# Nanobody substitutions against Rhodocytophaga arsenate reductase

The nanobody covers a patch of Rhodocytophaga arsenate reductase made of two helical segments and the loop between them, where acidic residues border aromatic and aliphatic side chains. All structures and outcomes here are computed, and none is measured.

Target sequence: MDFNKDTVLIIYKGNSRSDKEGYGYASALKPHVHDIDVTKEPLTSTQIKEIADKLGVDVEALVDKESDIYKEEYTGMSFDASNWLNILSQKPGLLRTPIIFDGENGHIFESGRDVIKYGTTQKGM

Starting nanobody, numbered sequentially along its chain: EVQLVESGGGLVQAGESLRLSCAASGSISSLATMGWYRQPPGKQREGVAAIVLEGIKGYAESVKGRFAISKANAKNTVYLQMNSLRPEDTAVYYCKVGQNGVGYWGQGTQVTVSS

Predicted starting complex, target first:
Amino acid sequence: MDFNKDTVLIIYKGNSRSDKEGYGYASALKPHVHDIDVTKEPLTSTQIKEIADKLGVDVEALVDKESDIYKEEYTGMSFDASNWLNILSQKPGLLRTPIIFDGENGHIFESGRDVIKYGTTQKGM
Amino acid sequence: EVQLVESGGGLVQAGESLRLSCAASGSISSLATMGWYRQPPGKQREGVAAIVLEGIKGYAESVKGRFAISKANAKNTVYLQMNSLRPEDTAVYYCKVGQNGVGYWGQGTQVTVSS
């Protein structure tokens, strides 16, 4: 995974209109863009762990508990971090997206609009 | 096109054990989640236990250490071993298969735990 200061790393779902709005804004932040459409290129357990570590969150925080997959398959049950790594690597629909690293600074957003709103309030640029 | 048939419910005394069975048939993905939910009297349906992927097991905190989920080699049969039963475990227990964001439910089996 590329977390250097000259690159925007964009982790998103290509079938999500909301994520694609955030993608459009984020891709203009830096001259180099590394994007991962998790619907075409699922993240490995190692990559998911790396993302969680760089965000400073537990792996479970990467789980989209509002998704239909979570609601139908996982609600009300407890899993440890190693289990969540395995689950998220096999079911990318469960991943909270978009996740955007502007250099080494990463954030999980609830929507593409939140990416735009965050950028305008943080930027002063 | 998943059919689920639960069995093994009944009336037991507190501290006793029961084993529920769920025979699943139809087109079931290797990525399917198979599990148990329950609906206590007058309450919303809640998750109890699930087997995910190739044997990752998850439990509700209220049953952890007392209940055990397993899947038999007699394919697509799931069990719930319920030990140290308490009156609050009284509920209709439902087998569920979740795949591709869609849930399939059995008809349910009543478990009643008397004090």
């Amino acid at each position: 995974m590329d977390f250097n200061k000259d690159t925007v790393l964009i982790i998103y779902k290509g079938n999500s209109r909301s994520d694609k709005e955030g993608y459009g804004y984020a891709s203009a932040l830096k001259p180099h863009v590394h994007d991962i459409d998790v619907t075409k290129e699922p993240l490995t357990s190692t990559q998911i762990k790396e993302i969680a570590d760089k965000l400073g969150v537990d792996v479970e925080a990467l789980v989209d508990k509002e998704s239909d997959i979570y609601k139908e398959e996982y609600t009300g049950m407890s899993f440890d971090a190693s289990n969540w790594l395995n689950i998220l690597s096999q079911k990318p629909g469960l991943l909270r997206t978009p996740i955007i690293f502007d250099g080494e600074n990463g954030h999980i957003f609830e929507s593409g609009r939140d990416v735009i709103k965050y950028g305008t309030t943080q930027k002063g640029m | 096109e998943v059919q689920l048939v639960e069995s093994g419910g009944g009336l037991v005394q507190a501290g006793e054990s029961l084993r529920l069975s769920c025979a699943a048939s139809g087109s079931i993905s290797s990525l399917a989640t198979m599990g148990w939910y329950r609906q206590p009297p007058g309450k919303q349906r809640e998750g109890v236990a699930a087997i995910v992927l190739e044997g990752i097991k998850g439990y509700a905190e209220s049953v952890k250490g007392r209940f055990a989920i397993s899947k038999a080699n007699a394919k697509n049969t799931v069990y719930l071993q319920m030990n140290s039963l308490r009156p609050e475990d009284t509920a209709v227990y439902y087998c569920k298969v979740g795949q591709n964001g869609v849930g399939y439910w059995g008809q349910g089996t009543q478990v009643t735990v008397s004090s």

At the start, binder V52, L53 and I56 in CDR2 cover target Y74, F79, N83, N86, I87 and Q90. Binder Y37 and A50 meet target M77, while binder Y59 pairs backbones with target S78. Binder T33, K96 and G101 engage the target's acidic E72 and E73.

## A50S + G103T

A50S + G103T is a predicted loss against the start. Binder A50 rests on target M77, and binder G103 grazes target E72. The mutant cannot be placed reliably; a hydroxyl beside methionine or extra bulk at 103 could be responsible.

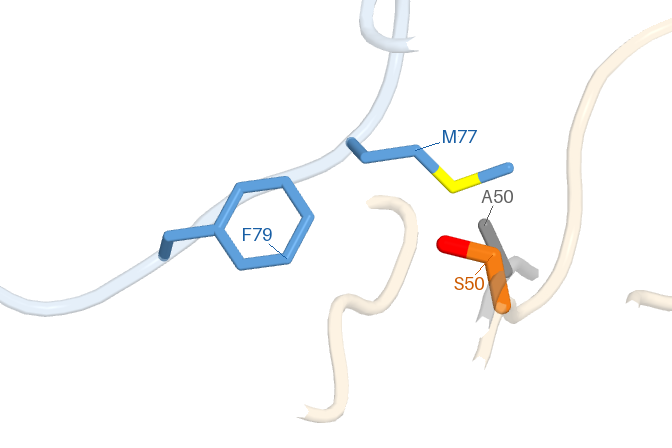
A50S is shown with target M77 and F79, with the old side chain gray, the new one orange and target residues blue. Each close-up shows one of several predicted models, with close polar atoms joined by dashes; the text follows the consensus of the predictions, so the two can differ.

## L53I + N100T

With L53I + N100T, the prediction is essentially unchanged, so the start remains the running best. Binder I53 keeps target I87 and Q90 but drops N86, and position 100 stays peripheral. A new hydrogen bond from binder E54 to target Q90 may offset one lost between binder G101 and target E73.

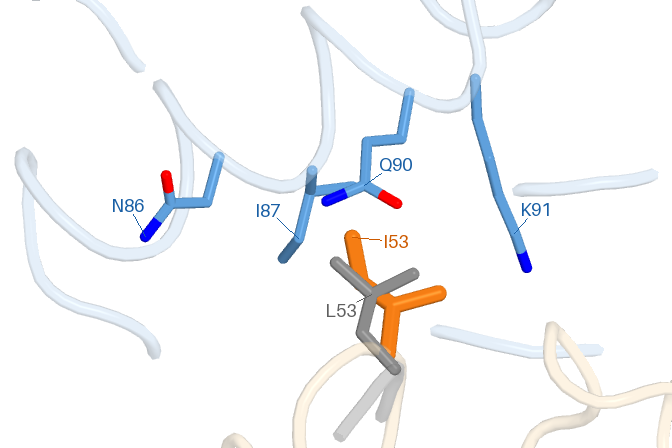
L53I is shown with target N86, I87, Q90 and K91.

## L31V + A50G

L31V + A50G is predicted to be neutral and is not kept. Binder position 31 loses its backbone hydrogen bond to target K91, and glycine at 50 scarcely reaches target M77. Binder L53 picks up target K91, perhaps compensating.

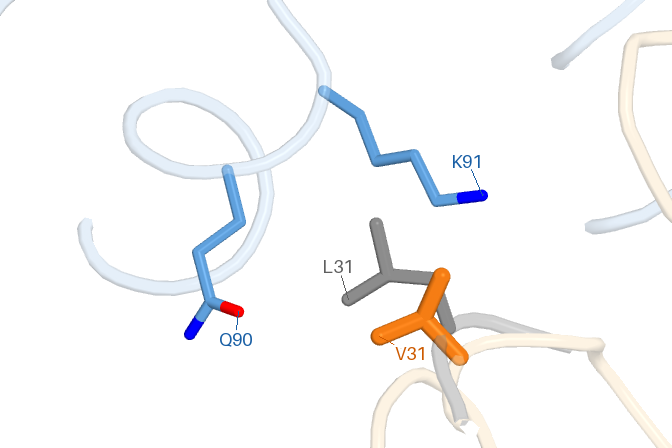
L31V is shown with target Q90 and K91.

## K57L + G103A

K57L + G103A brings a predicted loss. Beforehand, binder K57 only brushes target S78 and F79, as binder G103 does target E72. The mutant has no dependable pose, and these faint contacts do not explain the result.

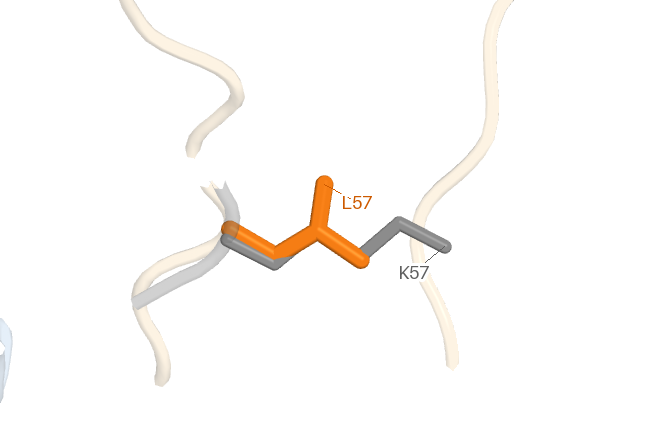
K57L is shown with no target residue close enough to draw.

## V52I + Y59T

For V52I + Y59T, the outcome is a predicted loss. Binder V52 lies against target Y74 and F79, and binder Y59 bonds to the backbone of target S78. The new contacts are uncertain: isoleucine may crowd the rings, or threonine may disturb the backbone pairing.

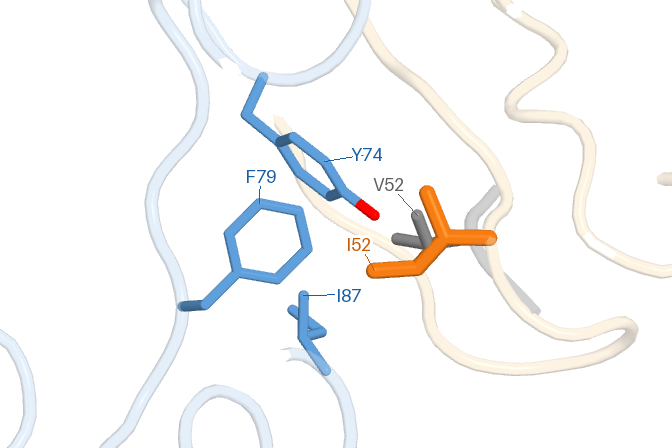
V52I is shown with target Y74, F79 and I87.

## K96R + G101R

K96R + G101R gives a predicted gain and becomes the running best. Binder K96 forms a salt bridge with target E72, whereas arginine's broader charged group bridges both E72 and E73. Binder R101 gives up glycine's backbone bond to target E73. Hydrogen bonds also appear from binder T33 to target K91 and from binder Y37 to the target backbone at E72 and E73. Fuller engagement of the acidic edge may explain the gain.

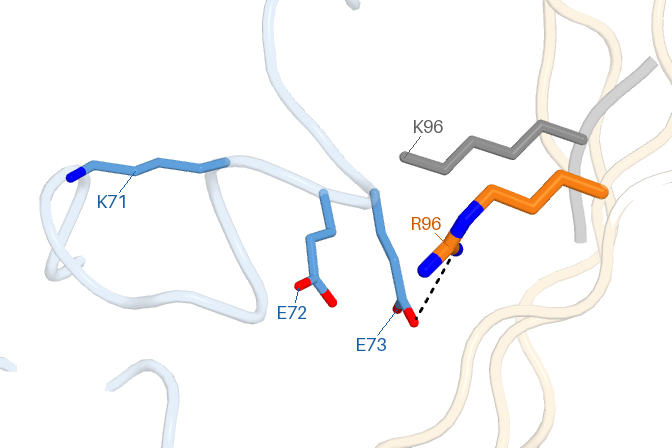
K96R is shown with target K71, E72 and E73.

## V52L + Y59R

V52L + Y59R produces a large predicted loss. In the running best, binder V52 fits among target Y74, F79 and I87, and binder Y59 pairs with target S78. No trustworthy pose emerges, suggesting that at least one position is sensitive to side-chain shape.

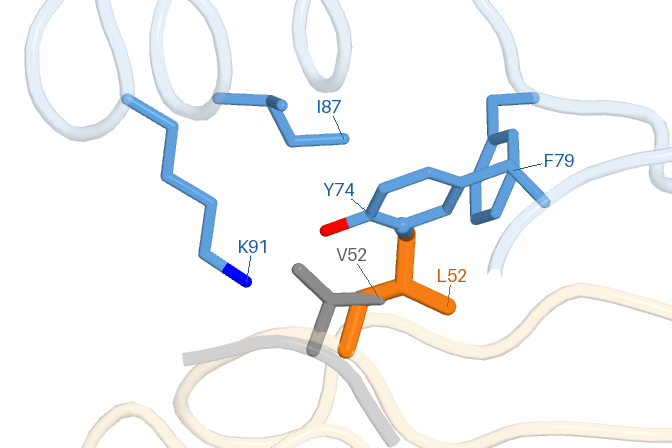
V52L is shown with target Y74, F79, I87 and K91.

## L53Q + K57A

L53Q + K57A comes out as a predicted loss. Binder L53 leans on target N86 and Q90, while binder K57 is marginal. The mutant's placement is unresolved, so the cost of a polar glutamine at 53 is only a guess.

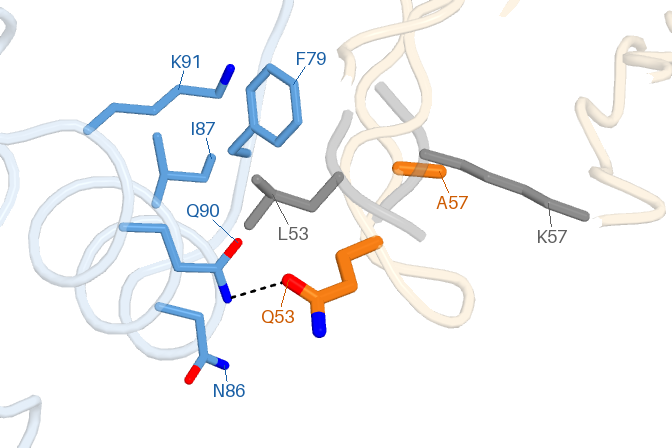
L53Q + K57A is shown with target F79, N86, I87, Q90 and K91.

## L53A + I56L

L53A + I56L leads to a large predicted loss. The original side chains together cover target F79, N83, N86, I87 and Q90. Shortening one and moving the other's branch may spoil that cover, though no reliable model shows how.

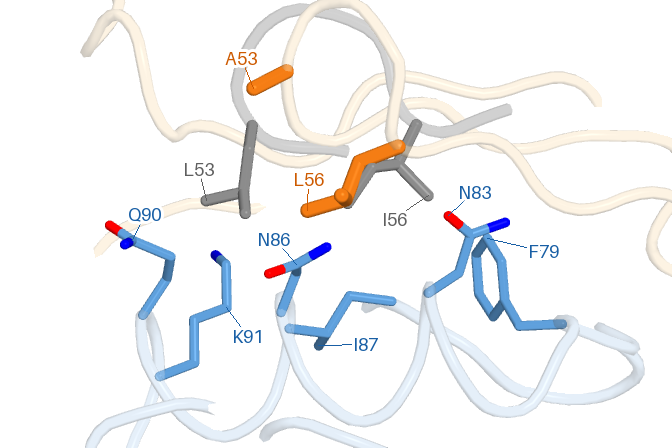
L53A + I56L is shown with target F79, N83, N86, I87, Q90 and K91.

## T33I + G55D

T33I + G55D yields a large predicted gain, and both are carried forward. Binder T33 hydrogen-bonds to target E73 and K91; isoleucine gives up those bonds and lies against target E73 and Y74. Binder Y37 also loses its bond to target E72. Nonpolar packing beside the tyrosine ring plausibly outweighs the lost bonds. Binder D55 makes no lasting target contact, but its contribution cannot be separated.

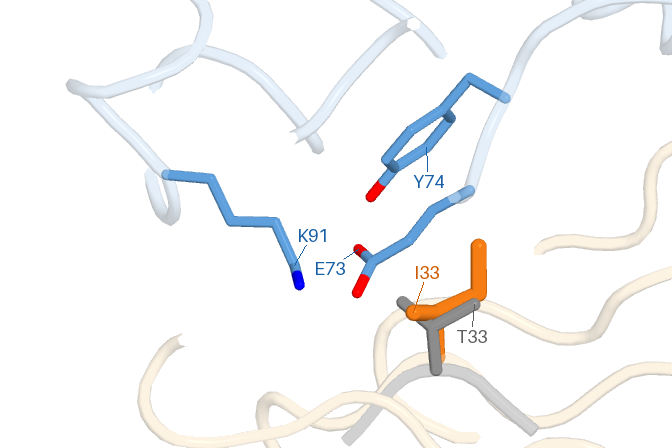
T33I is shown with target E73, Y74 and K91.

## I56V + R101M

With I56V + R101M comes a large predicted loss. Binder V56 retains target F79, N83 and I87, and binder M101 newly reaches target I69. However, binder V52 leaves target Y74 and F79, so the damage may lie in neighbouring packing.

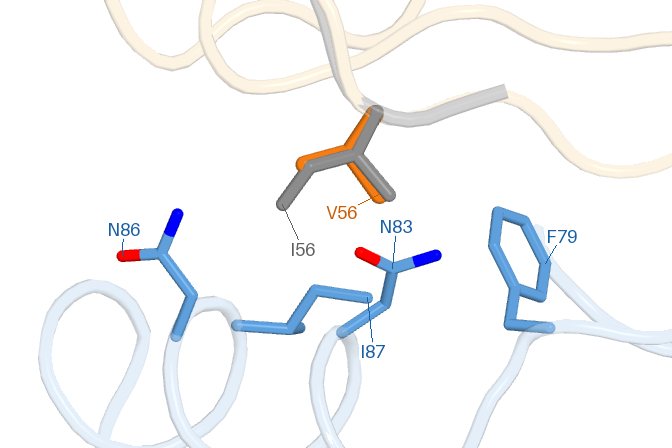
I56V is shown with target F79, N83, N86 and I87.

## I56L + G58R

I56L + G58R registers a large predicted loss. Binder I56 sits on target F79, N83 and I87, while binder G58 skims the target loop from M77 to F79. The new arrangement is uncertain; leucine may fit poorly, or arginine may lack room.

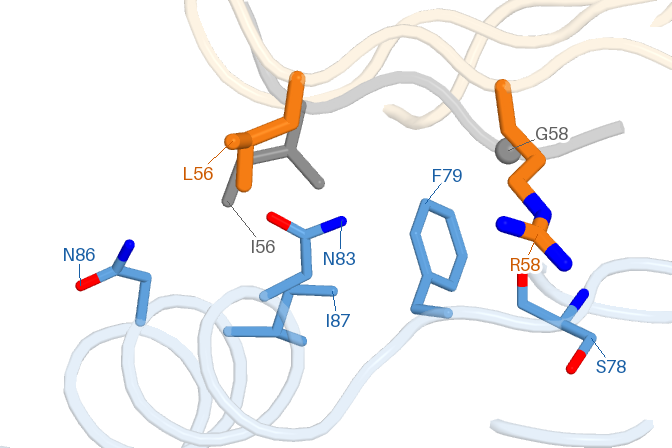
I56L + G58R is shown with target S78, F79, N83, N86 and I87.

## R96K + R101G

R96K + R101G, which restores the starting residues, is a predicted gain and becomes the running best. The pose shifts, and the salt bridges of binder R96 give way to a hydrogen bond from K96 to the backbone of target E72. Binder G101 regains its backbone bond to target E73.

Binder I33 and A50 now reach target F79, and binder Y37 switches its hydrogen bond from the target backbone at E73 to T75. Binder V52 and L53 release target Y74 and I87, respectively. The arginine pair's value apparently depends on whether T33I + G55D is present.

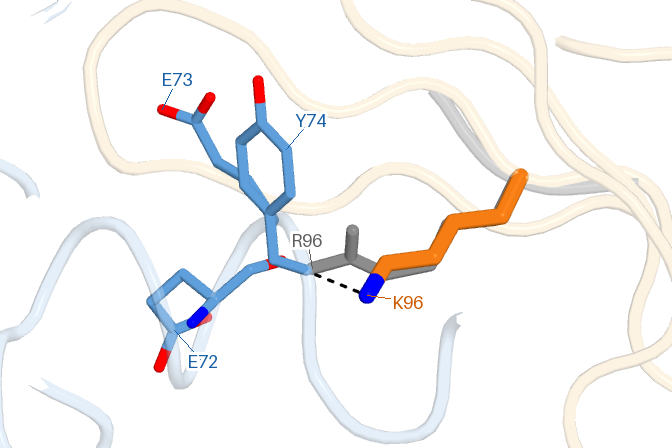
R96K is shown with target E72, E73 and Y74, with the old binder laid onto the new pose.

## I33F + G101R

I33F + G101R results in a large predicted loss. Binder I33 touches target E73, Y74 and F79, but phenylalanine keeps only E73, perhaps being too bulky to settle in. Binder R101 gains a salt bridge to target D68, yet binder Y37 and K57 lose their hydrogen bonds to target T75 and N83.

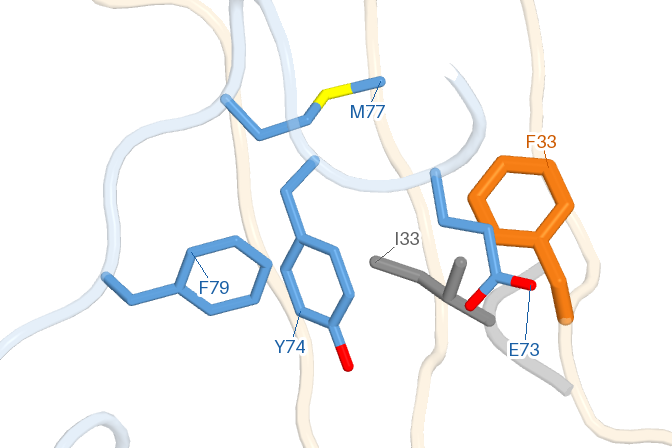
I33F is shown with target E73, Y74, M77 and F79.

## I33V + L53M

For I33V + L53M, the predicted loss is large. Methionine at binder 53 preserves contact with target Q90, but the shorter V33 misses target F79. Binder A50 also leaves that ring, and binder V52 leaves target I87, suggesting a loosened hydrophobic centre.

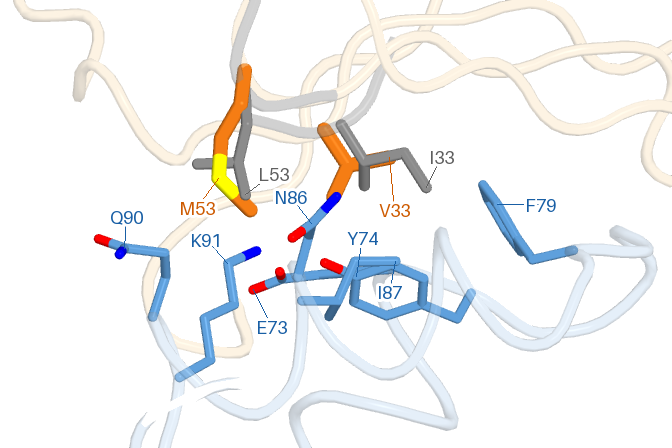
I33V + L53M is shown with target residues including E73, Y74, F79 and Q90.

## I56T + K57Y

I56T + K57Y leaves the prediction about level and is not adopted. Binder T56 keeps target F79, N83 and I87 and adds a hydrogen bond to N86, probably because threonine branches like isoleucine while offering a hydroxyl. The backbone bond from binder position 57 to target N83 survives.

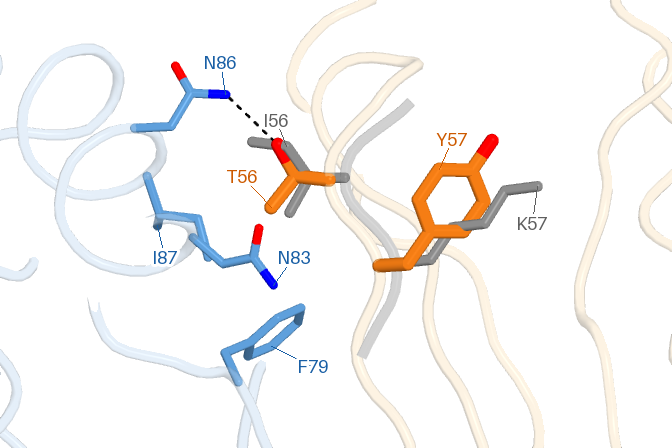
I56T + K57Y is shown with target F79, N83, N86 and I87.

## G35L + Y59N

G35L + Y59N shows a large predicted loss. Binder L35 makes fuller contact with target M77 than glycine does, but binder N59 loses the backbone pairing with target S78. Either leucine displaces the loop or asparagine fails to support the pairing, as far as can be inferred.

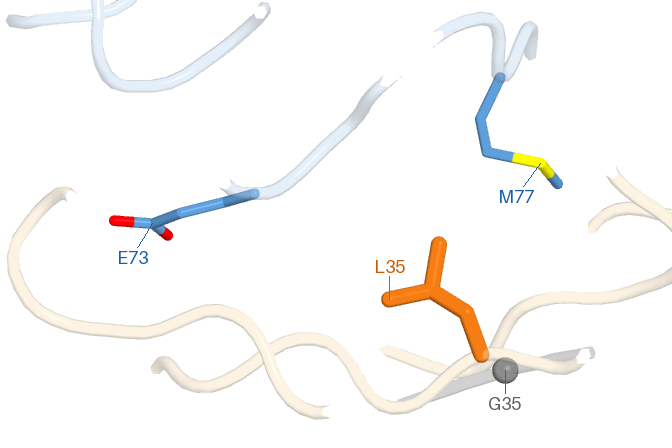
G35L is shown with target E73 and M77.

## I33V + V52I

From I33V + V52I follows a large predicted loss. Binder V33 keeps target Y74 but loses E73 and F79. Binder I52 adds target Y74, while binder L53 leaves target Q90. Extra carbon at 52 seemingly cannot replace that removed at 33.

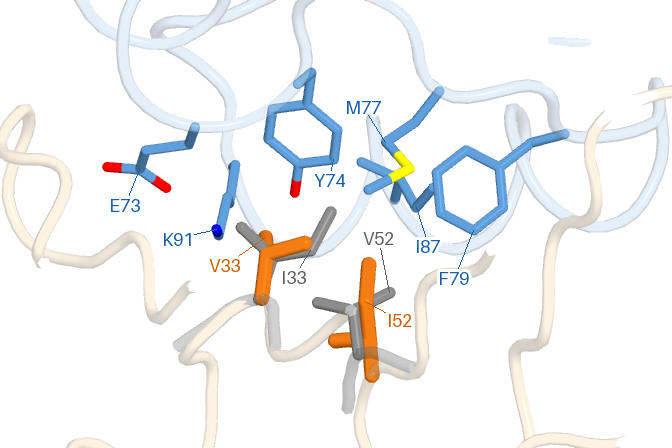
I33V + V52I is shown with target residues including E73, Y74, F79 and I87.

## I33V + Q99D

I33V + Q99D amounts to a large predicted loss. Binder D99 turns a faint contact into a backbone hydrogen bond with target E73, though it brings negative charge near that acid. Binder V33 and A50 both lose target F79, and binder Y37 loses its bond to target T75. The recurring gap at that ring implicates valine, although I33V is never tested alone.

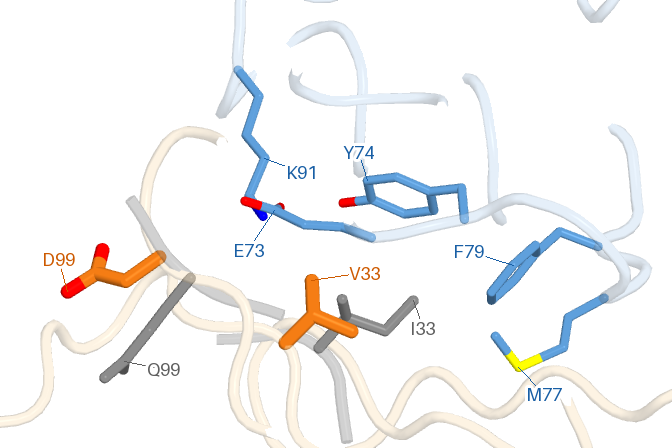
I33V + Q99D is shown with target E73, Y74, M77, F79 and K91.

## The resulting design: T33I + G55D

The overall best differs from the start only by T33I + G55D. It is a large predicted gain over the start, with a confidently modelled interface.

Final sequence: EVQLVESGGGLVQAGESLRLSCAASGSISSLAIMGWYRQPPGKQREGVAAIVLEDIKGYAESVKGRFAISKANAKNTVYLQMNSLRPEDTAVYYCKVGQNGVGYWGQGTQVTVSS

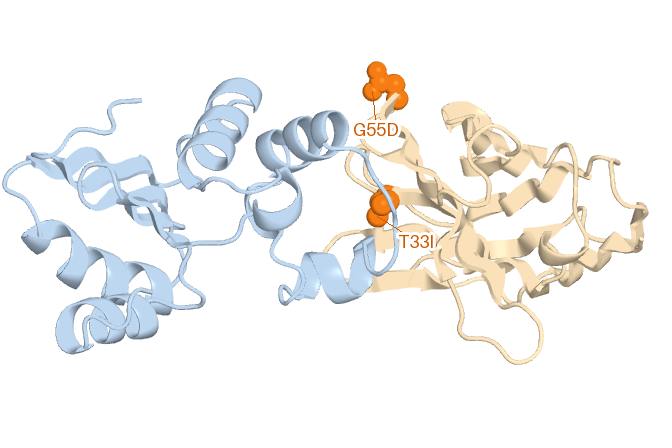
The final complex is shown with the target pale blue, the binder pale orange and the side chains of T33I + G55D as orange spheres.

## What this target wants from a binder

The predictions favor closely fitted aliphatic side chains around target Y74, M77, F79 and I87. On the binder, that means isoleucine at 33, a small residue at 50, valine at 52 and isoleucine at 56, with threonine tolerated there alongside K57Y. Leucine or isoleucine suits 53, near target Q90. Binder D55 accompanies the gain without a clear role.

Around this centre, the favored hydrogen bonds involve backbone atoms: binder Y37 to target T75, K57 to target N83, Y59 to target S78, K96 to target E72, and N100 and G101 to target E73.

The predictions disfavor mutants with valine or phenylalanine at binder 33, larger residues at 52, leucine or valine at 56, or replacements for Y59, although all this evidence comes from paired substitutions. They also argue against adding salt bridges at the expense of packing around target F79.